The binder covered a surface made mostly of β-strands, with an adjoining loop and a helical patch, on an ATP-binding protein from Bacillales. Charged, polar and hydrophobic side chains lay side by side there.

Target sequence: MKFTLNVNPDTQAIAFVDQVMDNYANVYNLPYKKELRFVVHELVINAVEAMGKIDACSEKEIQIHVYQSNEEIKVTVTDEAKGIAENDWDKVLQYDLNELDYSDRGRGLFFVKNMVDDIWFEHISETKFLVGISKKIYINEGL

The binder was a nanobody (VHH) that began as: DVQLVESGGGLVQPGGSLRLSCAASESISKYYVMAWYRQGPGEQRELVAVIIDPGIDEYADSVKGRFTISRDNAKNMVYLLMSNLRPEDTAVYYCNRGYRPPWGQGTQVTVSS

Here is the predicted structure of the unmutated complex.
Amino acid sequence: MKFTLNVNPDTQAIAFVDQVMDNYANVYNLPYKKELRFVVHELVINAVEAMGKIDACSEKEIQIHVYQSNEEIKVTVTDEAKGIAENDWDKVLQYDLNELDYSDRGRGLFFVKNMVDDIWFEHISETKFLVGISKKIYINEGL
Amino acid sequence: DVQLVESGGGLVQPGGSLRLSCAASESISKYYVMAWYRQGPGEQRELVAVIIDPGIDEYADSVKGRFTISRDNAKNMVYLLMSNLRPEDTAVYYCNRGYRPPWGQGTQVTVSS
């Protein structure tokens, strides 16, 4: 099971993604529905906020990939903002950084890390930044 | 730090195919992102394809439907299968785990009559 959402970097997109993720989790009776909803919400709101700090145009978007196998759920969020500097990746995962007021973003990522099995970052092009998470589901479903 | 070595480039006619290989010095299973980039003469290095572990792959619009990225974690290899090659695909191709230094030597692909 996999799907992709391409959304505008605005607050309506946050609400739309929330509804899609709720529907997906319910239809497939996923474990960790509330955690998945929180995690994706935080990733998307960080992307929307980061893109609000740039000279945005109607051509820019946020891309969300959802992949589900028998063993895991994987979500990636890619935006066209400047991202988080590699030197700050560990810091945004160790602390609640709500007080950060410069170009770095990281709000809620400490809490996201504590709800997932893995989280990673990458600058995938000069203009695109990716945040990904994975959550195992296989161990608890039996063999 | 992983070292990545690109190979498989060459001279090919338009419409032809090539498979690029990227050999890693250590296990790549710990890297969620692996990607291919390319740089033509006088151009900036651009993303060609990205793979995020099995199940998620994306392509530049200019190569969609013609190129396929894959990875073999057991062999520590990343591949780019290129088909229906065009002159505008002529570039040095680089494998990396993101858009960042260090860059390898790359492998030259030349598409010419």

Every structure and binding outcome described here was predicted by computer rather than measured. Residues are numbered sequentially along each chain, not by an antibody scheme. All mutations were in the binder, and each mutant was built from and compared with the incumbent, the best design so far.

## Mutant 1: E58D

E58, in CDR2, lay against the target's Q63 and H65 and hydrogen-bonded to the latter. With E58D the modelled interaction got stronger, and this mutant became the incumbent. D58 hydrogen-bonded to both residues, while the binder's framework residue L47 gained contact with target I124. Aspartate keeps the charge on a shorter side chain, which may have placed it better between these polar partners.

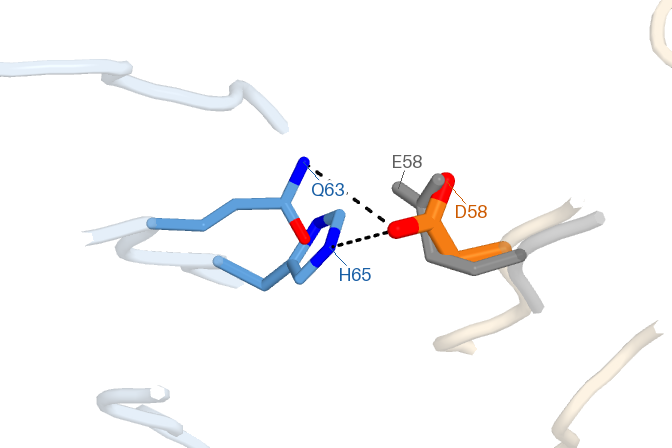
E58D beside Q63 and H65, with the old side chain gray, the new one orange and target residues blue. These views use one predicted model apiece and draw its polar contacts as dashes; some don't hold up in repeat predictions, and the text doesn't count them.

## Mutant 2: Y99W

In CDR3, Y99 made a backbone-to-backbone hydrogen bond with target H123 and rested on the loop of I124, S125 and E126. Y99W was predicted to be beneficial and was carried forward. Tryptophan preserved those contacts and also packed against H123, and binder P54 now touched target Y67. The larger ring probably covered this stretch more fully.

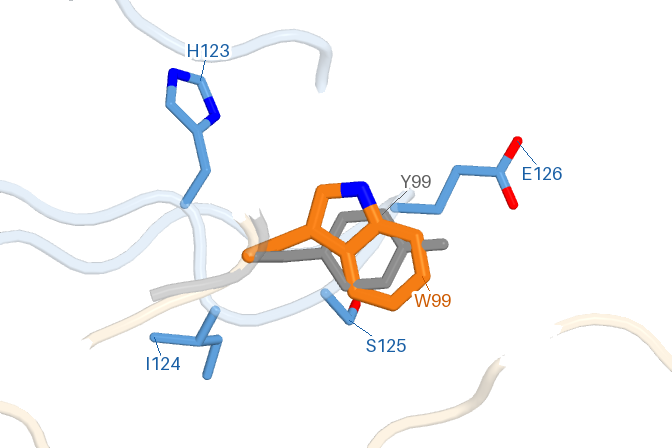
Y99W with target H123, I124, S125 and E126.

## Mutant 3: D53E and I56Q

Both mutations fell in CDR2, where the backbone of D53 hydrogen-bonded to target K74, and I56 sat against target H65, Y67 and K74. The pair was predicted to weaken binding greatly and was discarded. No reliable placement on the target emerged, so contacts could not explain the loss, and neither mutation could be singled out.

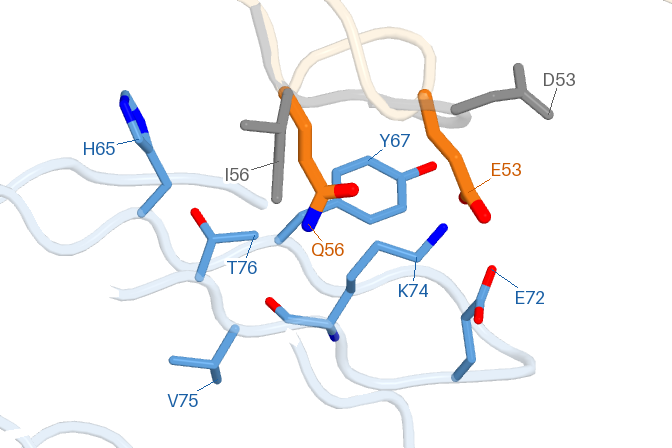
D53E and I56Q, overlaid on the incumbent's pose, near target H65, Y67, E72, K74 and T76.

## Mutant 4: Y32F

Y32, in CDR1, touched target D118 and W120 and hydrogen-bonded to D118. When Y32F removed its hydroxyl, the modelled interaction got much weaker, so tyrosine stayed. Phenylalanine still touched both residues but lacked the hydrogen bond, suggesting that the acidic D118 needed a polar partner.

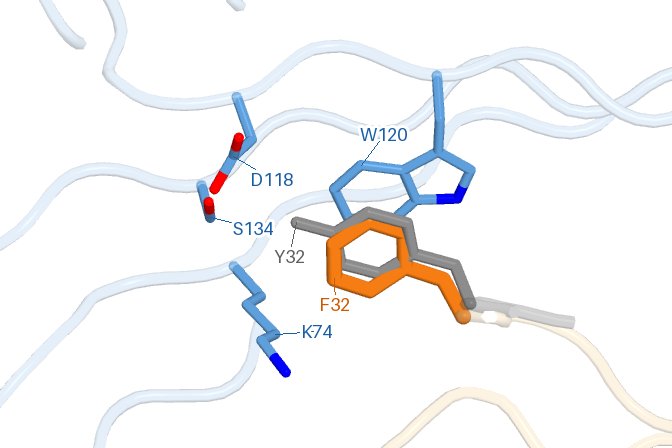
Y32F among target K74, D118, W120 and S134.

## Mutant 5: I56V and R100K

I56V trimmed the side chain lying on target H65, Y67 and K74, while R100K replaced a CDR3 arginine salt-bridged to target E86 and E122. Together they were predicted to be deleterious, and neither was kept.

K100 retained both salt bridges, whereas V56 reached only H65. Other contacts shifted too: binder D53 traded its backbone hydrogen bond to K74 for a salt bridge, and binder Y32 and Y37 lost some packing. Reduced coverage at position 56 was a plausible cause, although the lysine could also have contributed.

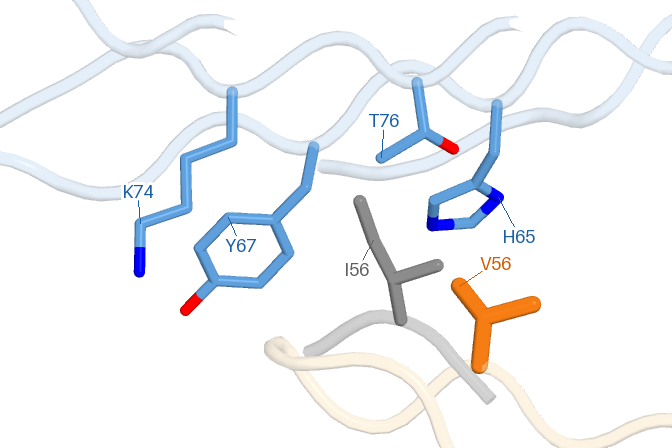
I56V with target H65, Y67, K74 and T76.

## Mutant 6: D53E and W99R

D53E lengthened the residue whose backbone bonded to target K74, and W99R put a flexible, charged side chain in place of the ring covering target H123 through E126. Predicted binding weakened sharply, leaving the incumbent in place. The modelled complex was too uncertain to show new contacts or to say which mutation mattered.

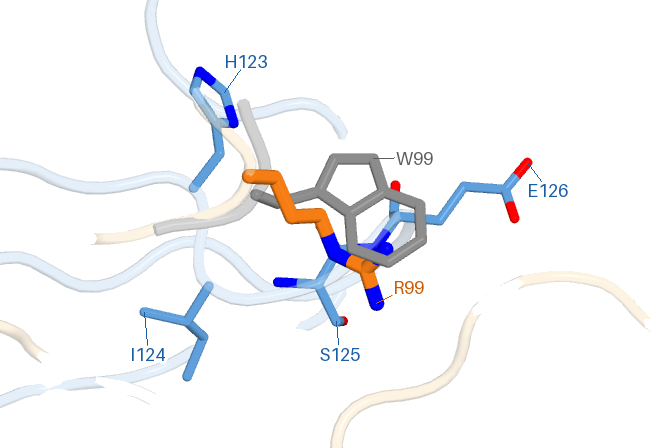
W99R, superimposed on the incumbent's pose, with target H123 through E126.

## Mutant 7: G55F

G55, in CDR2, hydrogen-bonded through its backbone to target K2. Adding a ring with G55F was predicted to weaken binding, and glycine was retained. F55 kept the hydrogen bond and met target Y67, but binder P54 lost its own contact with Y67. The loop may have depended on glycine's small size or backbone freedom.

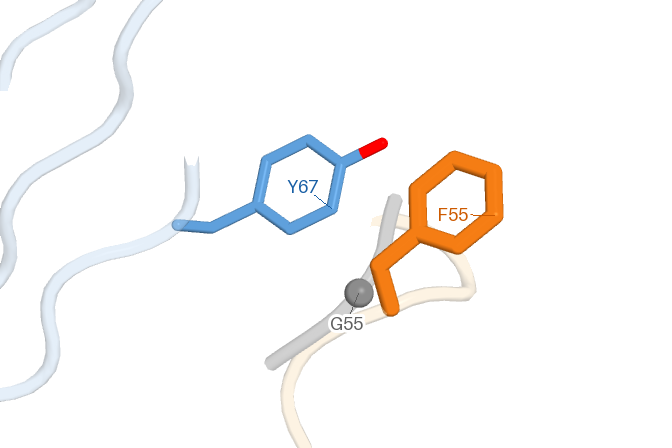
G55F next to target Y67.

## Mutant 8: Y32R and I56E

Y32R placed a positive charge where tyrosine had touched target D118 and W120. I56E placed a negative one where isoleucine had touched target H65, Y67 and K74. The modelled interaction got stronger, and both mutations passed into the new incumbent.

R32 formed salt bridges with target E72 and D118, hydrogen-bonded to S134 and lay against W120. E56 formed a salt bridge with target K74, hydrogen-bonded to T76 and contacted H65, although binder D53 lost its backbone bond to K74. Matching the target's charges probably helped, but this comparison could not divide the credit.

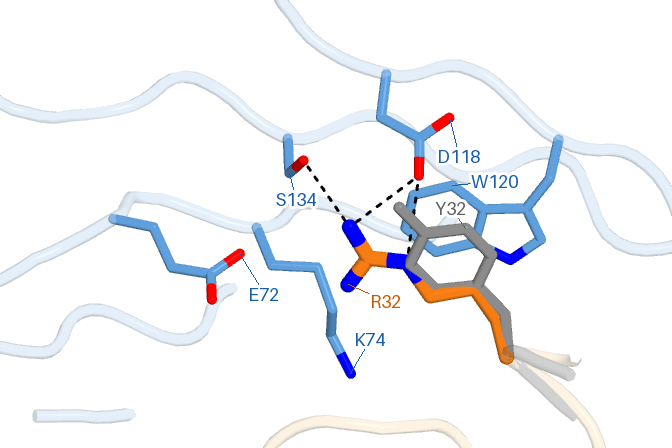
Y32R surrounded by target E72, K74, D118, W120 and S134.

## Mutant 9: R32D

R32D reversed the charge of the side chain bridging target E72 and D118. It was predicted to be strongly deleterious and was dropped. D32 still touched W120, but paired with target K74, and binder E56 lost its salt bridge to that lysine. The aspartate likely repelled the target's acids and competed with E56, which new packing elsewhere did not offset.

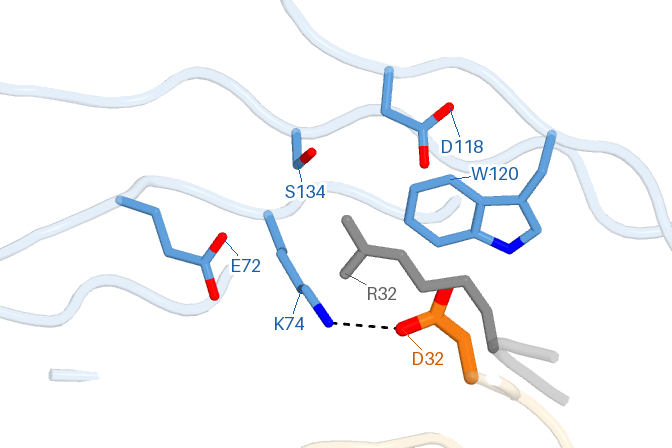
R32D with target E72, K74, D118, W120 and S134.

## Mutant 10: G55Y

The incumbent's G55 still held target K2 through a backbone hydrogen bond. G55Y made the modelled interaction far weaker and was rejected. Tyrosine reached target Y67, but the K2 bond disappeared, as did the packing of framework residue Y37 against target I124. As with phenylalanine, a bulky ring seemed to disturb more than it added.

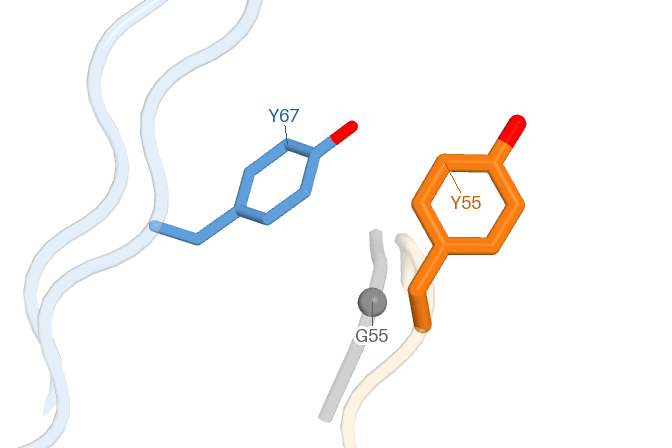
G55Y beside target Y67.

## Mutant 11: D53N

By now D53 only grazed target K74 and W120. D53N, which removed its charge while nearly preserving its shape, was predicted to weaken binding substantially, so aspartate remained. N53 brushed K74, and binder L47 lost contact with target S125. These small changes did not explain so large an effect. The charge may have supported the loop's shape or attracted K74 from a distance.

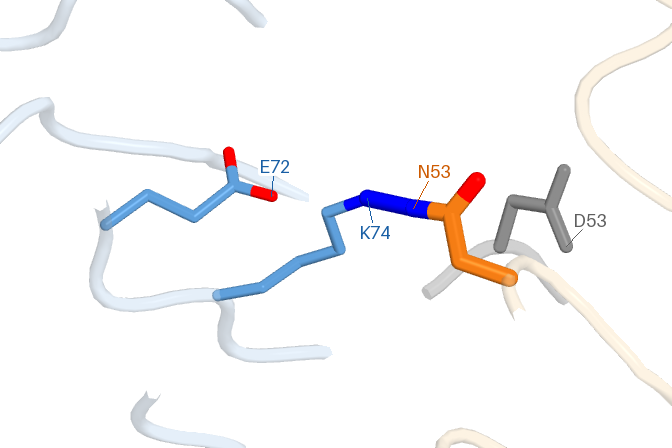
D53N near target E72 and K74.

## Mutant 12: D53K and G98F

D53K reversed the charge at the fringe of target K74 and W120, while G98F enlarged a CDR3 glycine in faint contact with target E122 and H123. The combination was predicted to be highly deleterious and was set aside. It gave no dependable binding geometry, so repulsion from K74 and crowding by the ring remained guesses.

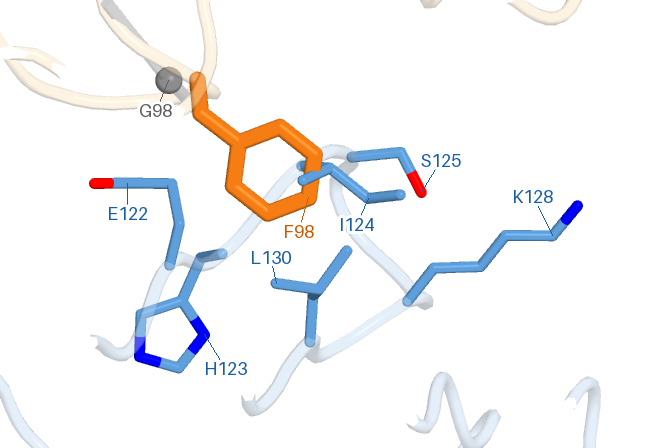
G98F, laid onto the incumbent's pose, with target E122 through S125, K128 and L130.

## Mutant 13: W99L

W99 rested on target H123, S125 and E126, with its backbone bonded to that of H123. After W99L the modelled interaction got much weaker, and the incumbent stood. The mutant could not be positioned with confidence. Hydrophobicity alone appeared insufficient: together with the earlier gain over tyrosine, this pointed to a preference for a broad aromatic face.

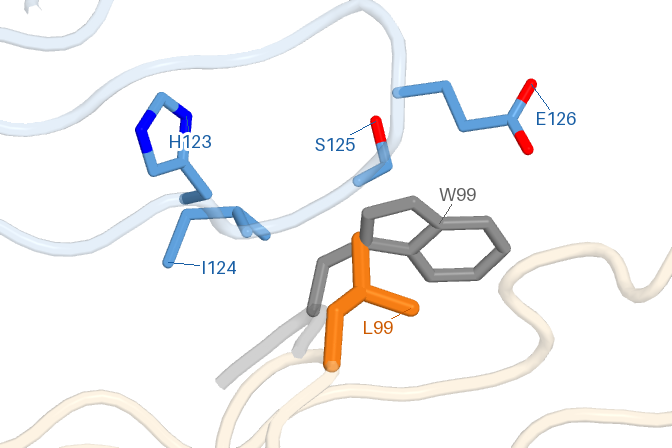
W99L alongside target H123 through E126.

## Mutant 14: R32H

R32H put a shorter, mostly neutral side chain in place of the arginine engaging target E72, D118, W120 and S134. A large loss of binding was predicted, and arginine was kept. H32 touched W120 and hydrogen-bonded to D118 but made no salt bridges. The binder also lost the bond from G55 to target K2 and the salt bridge from E56 to target K74. Histidine probably lacked the reach and charge to replace arginine.

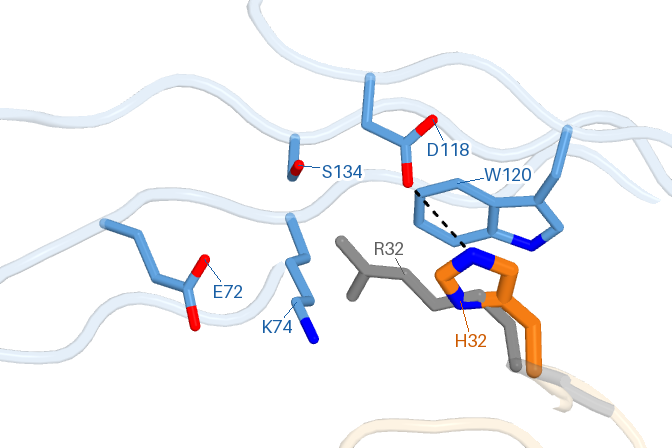
R32H amid target E72, K74, D118, W120 and S134.

## Mutant 15: P54G and W99M

P54G removed a CDR2 proline that nestled against target Y67, E72 and K74 and bonded to K74 through its backbone. W99M replaced the ring on target H123, S125 and E126. This mutant was predicted to weaken binding severely and was not adopted. No trustworthy arrangement of the complex was found. A looser CDR2, the missing ring or both might have been responsible.

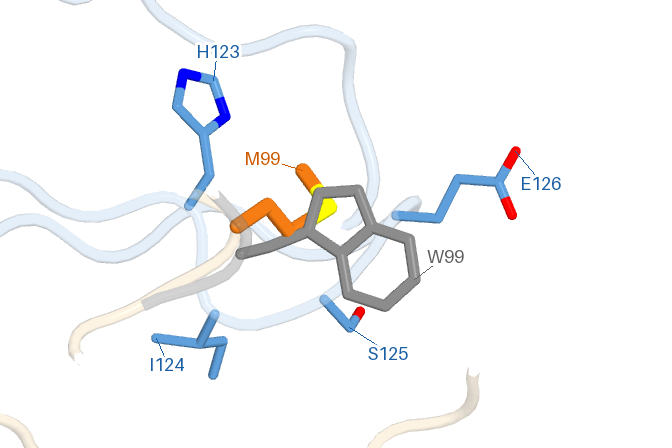
W99M, overlaid on the incumbent's pose, with target H123 through E126.

## The best design and its lessons

Mutant 8, carrying Y32R, I56E, E58D and Y99W, was the best overall. Its interface was modelled with confidence, and its predicted binding was far stronger than that of the starting nanobody.

Final sequence: DVQLVESGGGLVQPGGSLRLSCAASESISKYRVMAWYRQGPGEQRELVAVIIDPGEDDYADSVKGRFTISRDNAKNMVYLLMSNLRPEDTAVYYCNRGWRPPWGQGTQVTVSS

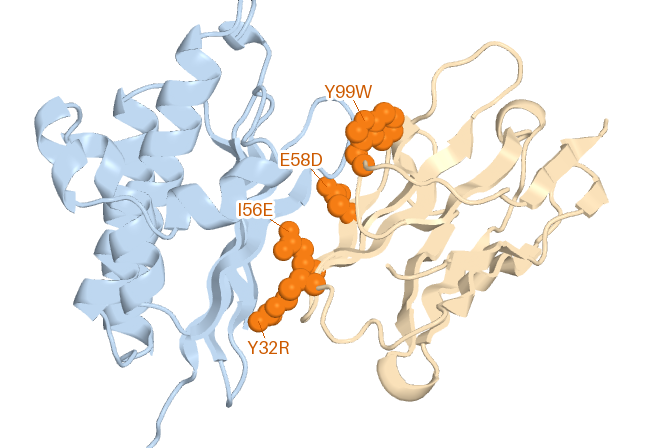
The final complex, with the target pale blue, the binder pale orange and side chains that differ from the start as orange spheres.

The predictions favored a binder that matched the target's charges. Arginine at position 32 faced target E72 and D118, glutamate at 56, introduced with it, faced K74, and arginine at 100 faced E86 and E122. They also favored tryptophan at 99, lying over target H123 and the adjoining loop, and aspartate over glutamate at 58, although D58 was no longer among the main contacts in the final model. The binder's V33, Y37, L47, I52 and P54 supplied the surrounding packing.

By the same predictions, aspartate at 53 and glycine at 55 were worth preserving despite their modest contacts. The changes to avoid were phenylalanine, histidine or aspartate at 32, loss of the negative charge at 53, an aromatic ring at 55, and a non-aromatic side chain such as leucine at 99.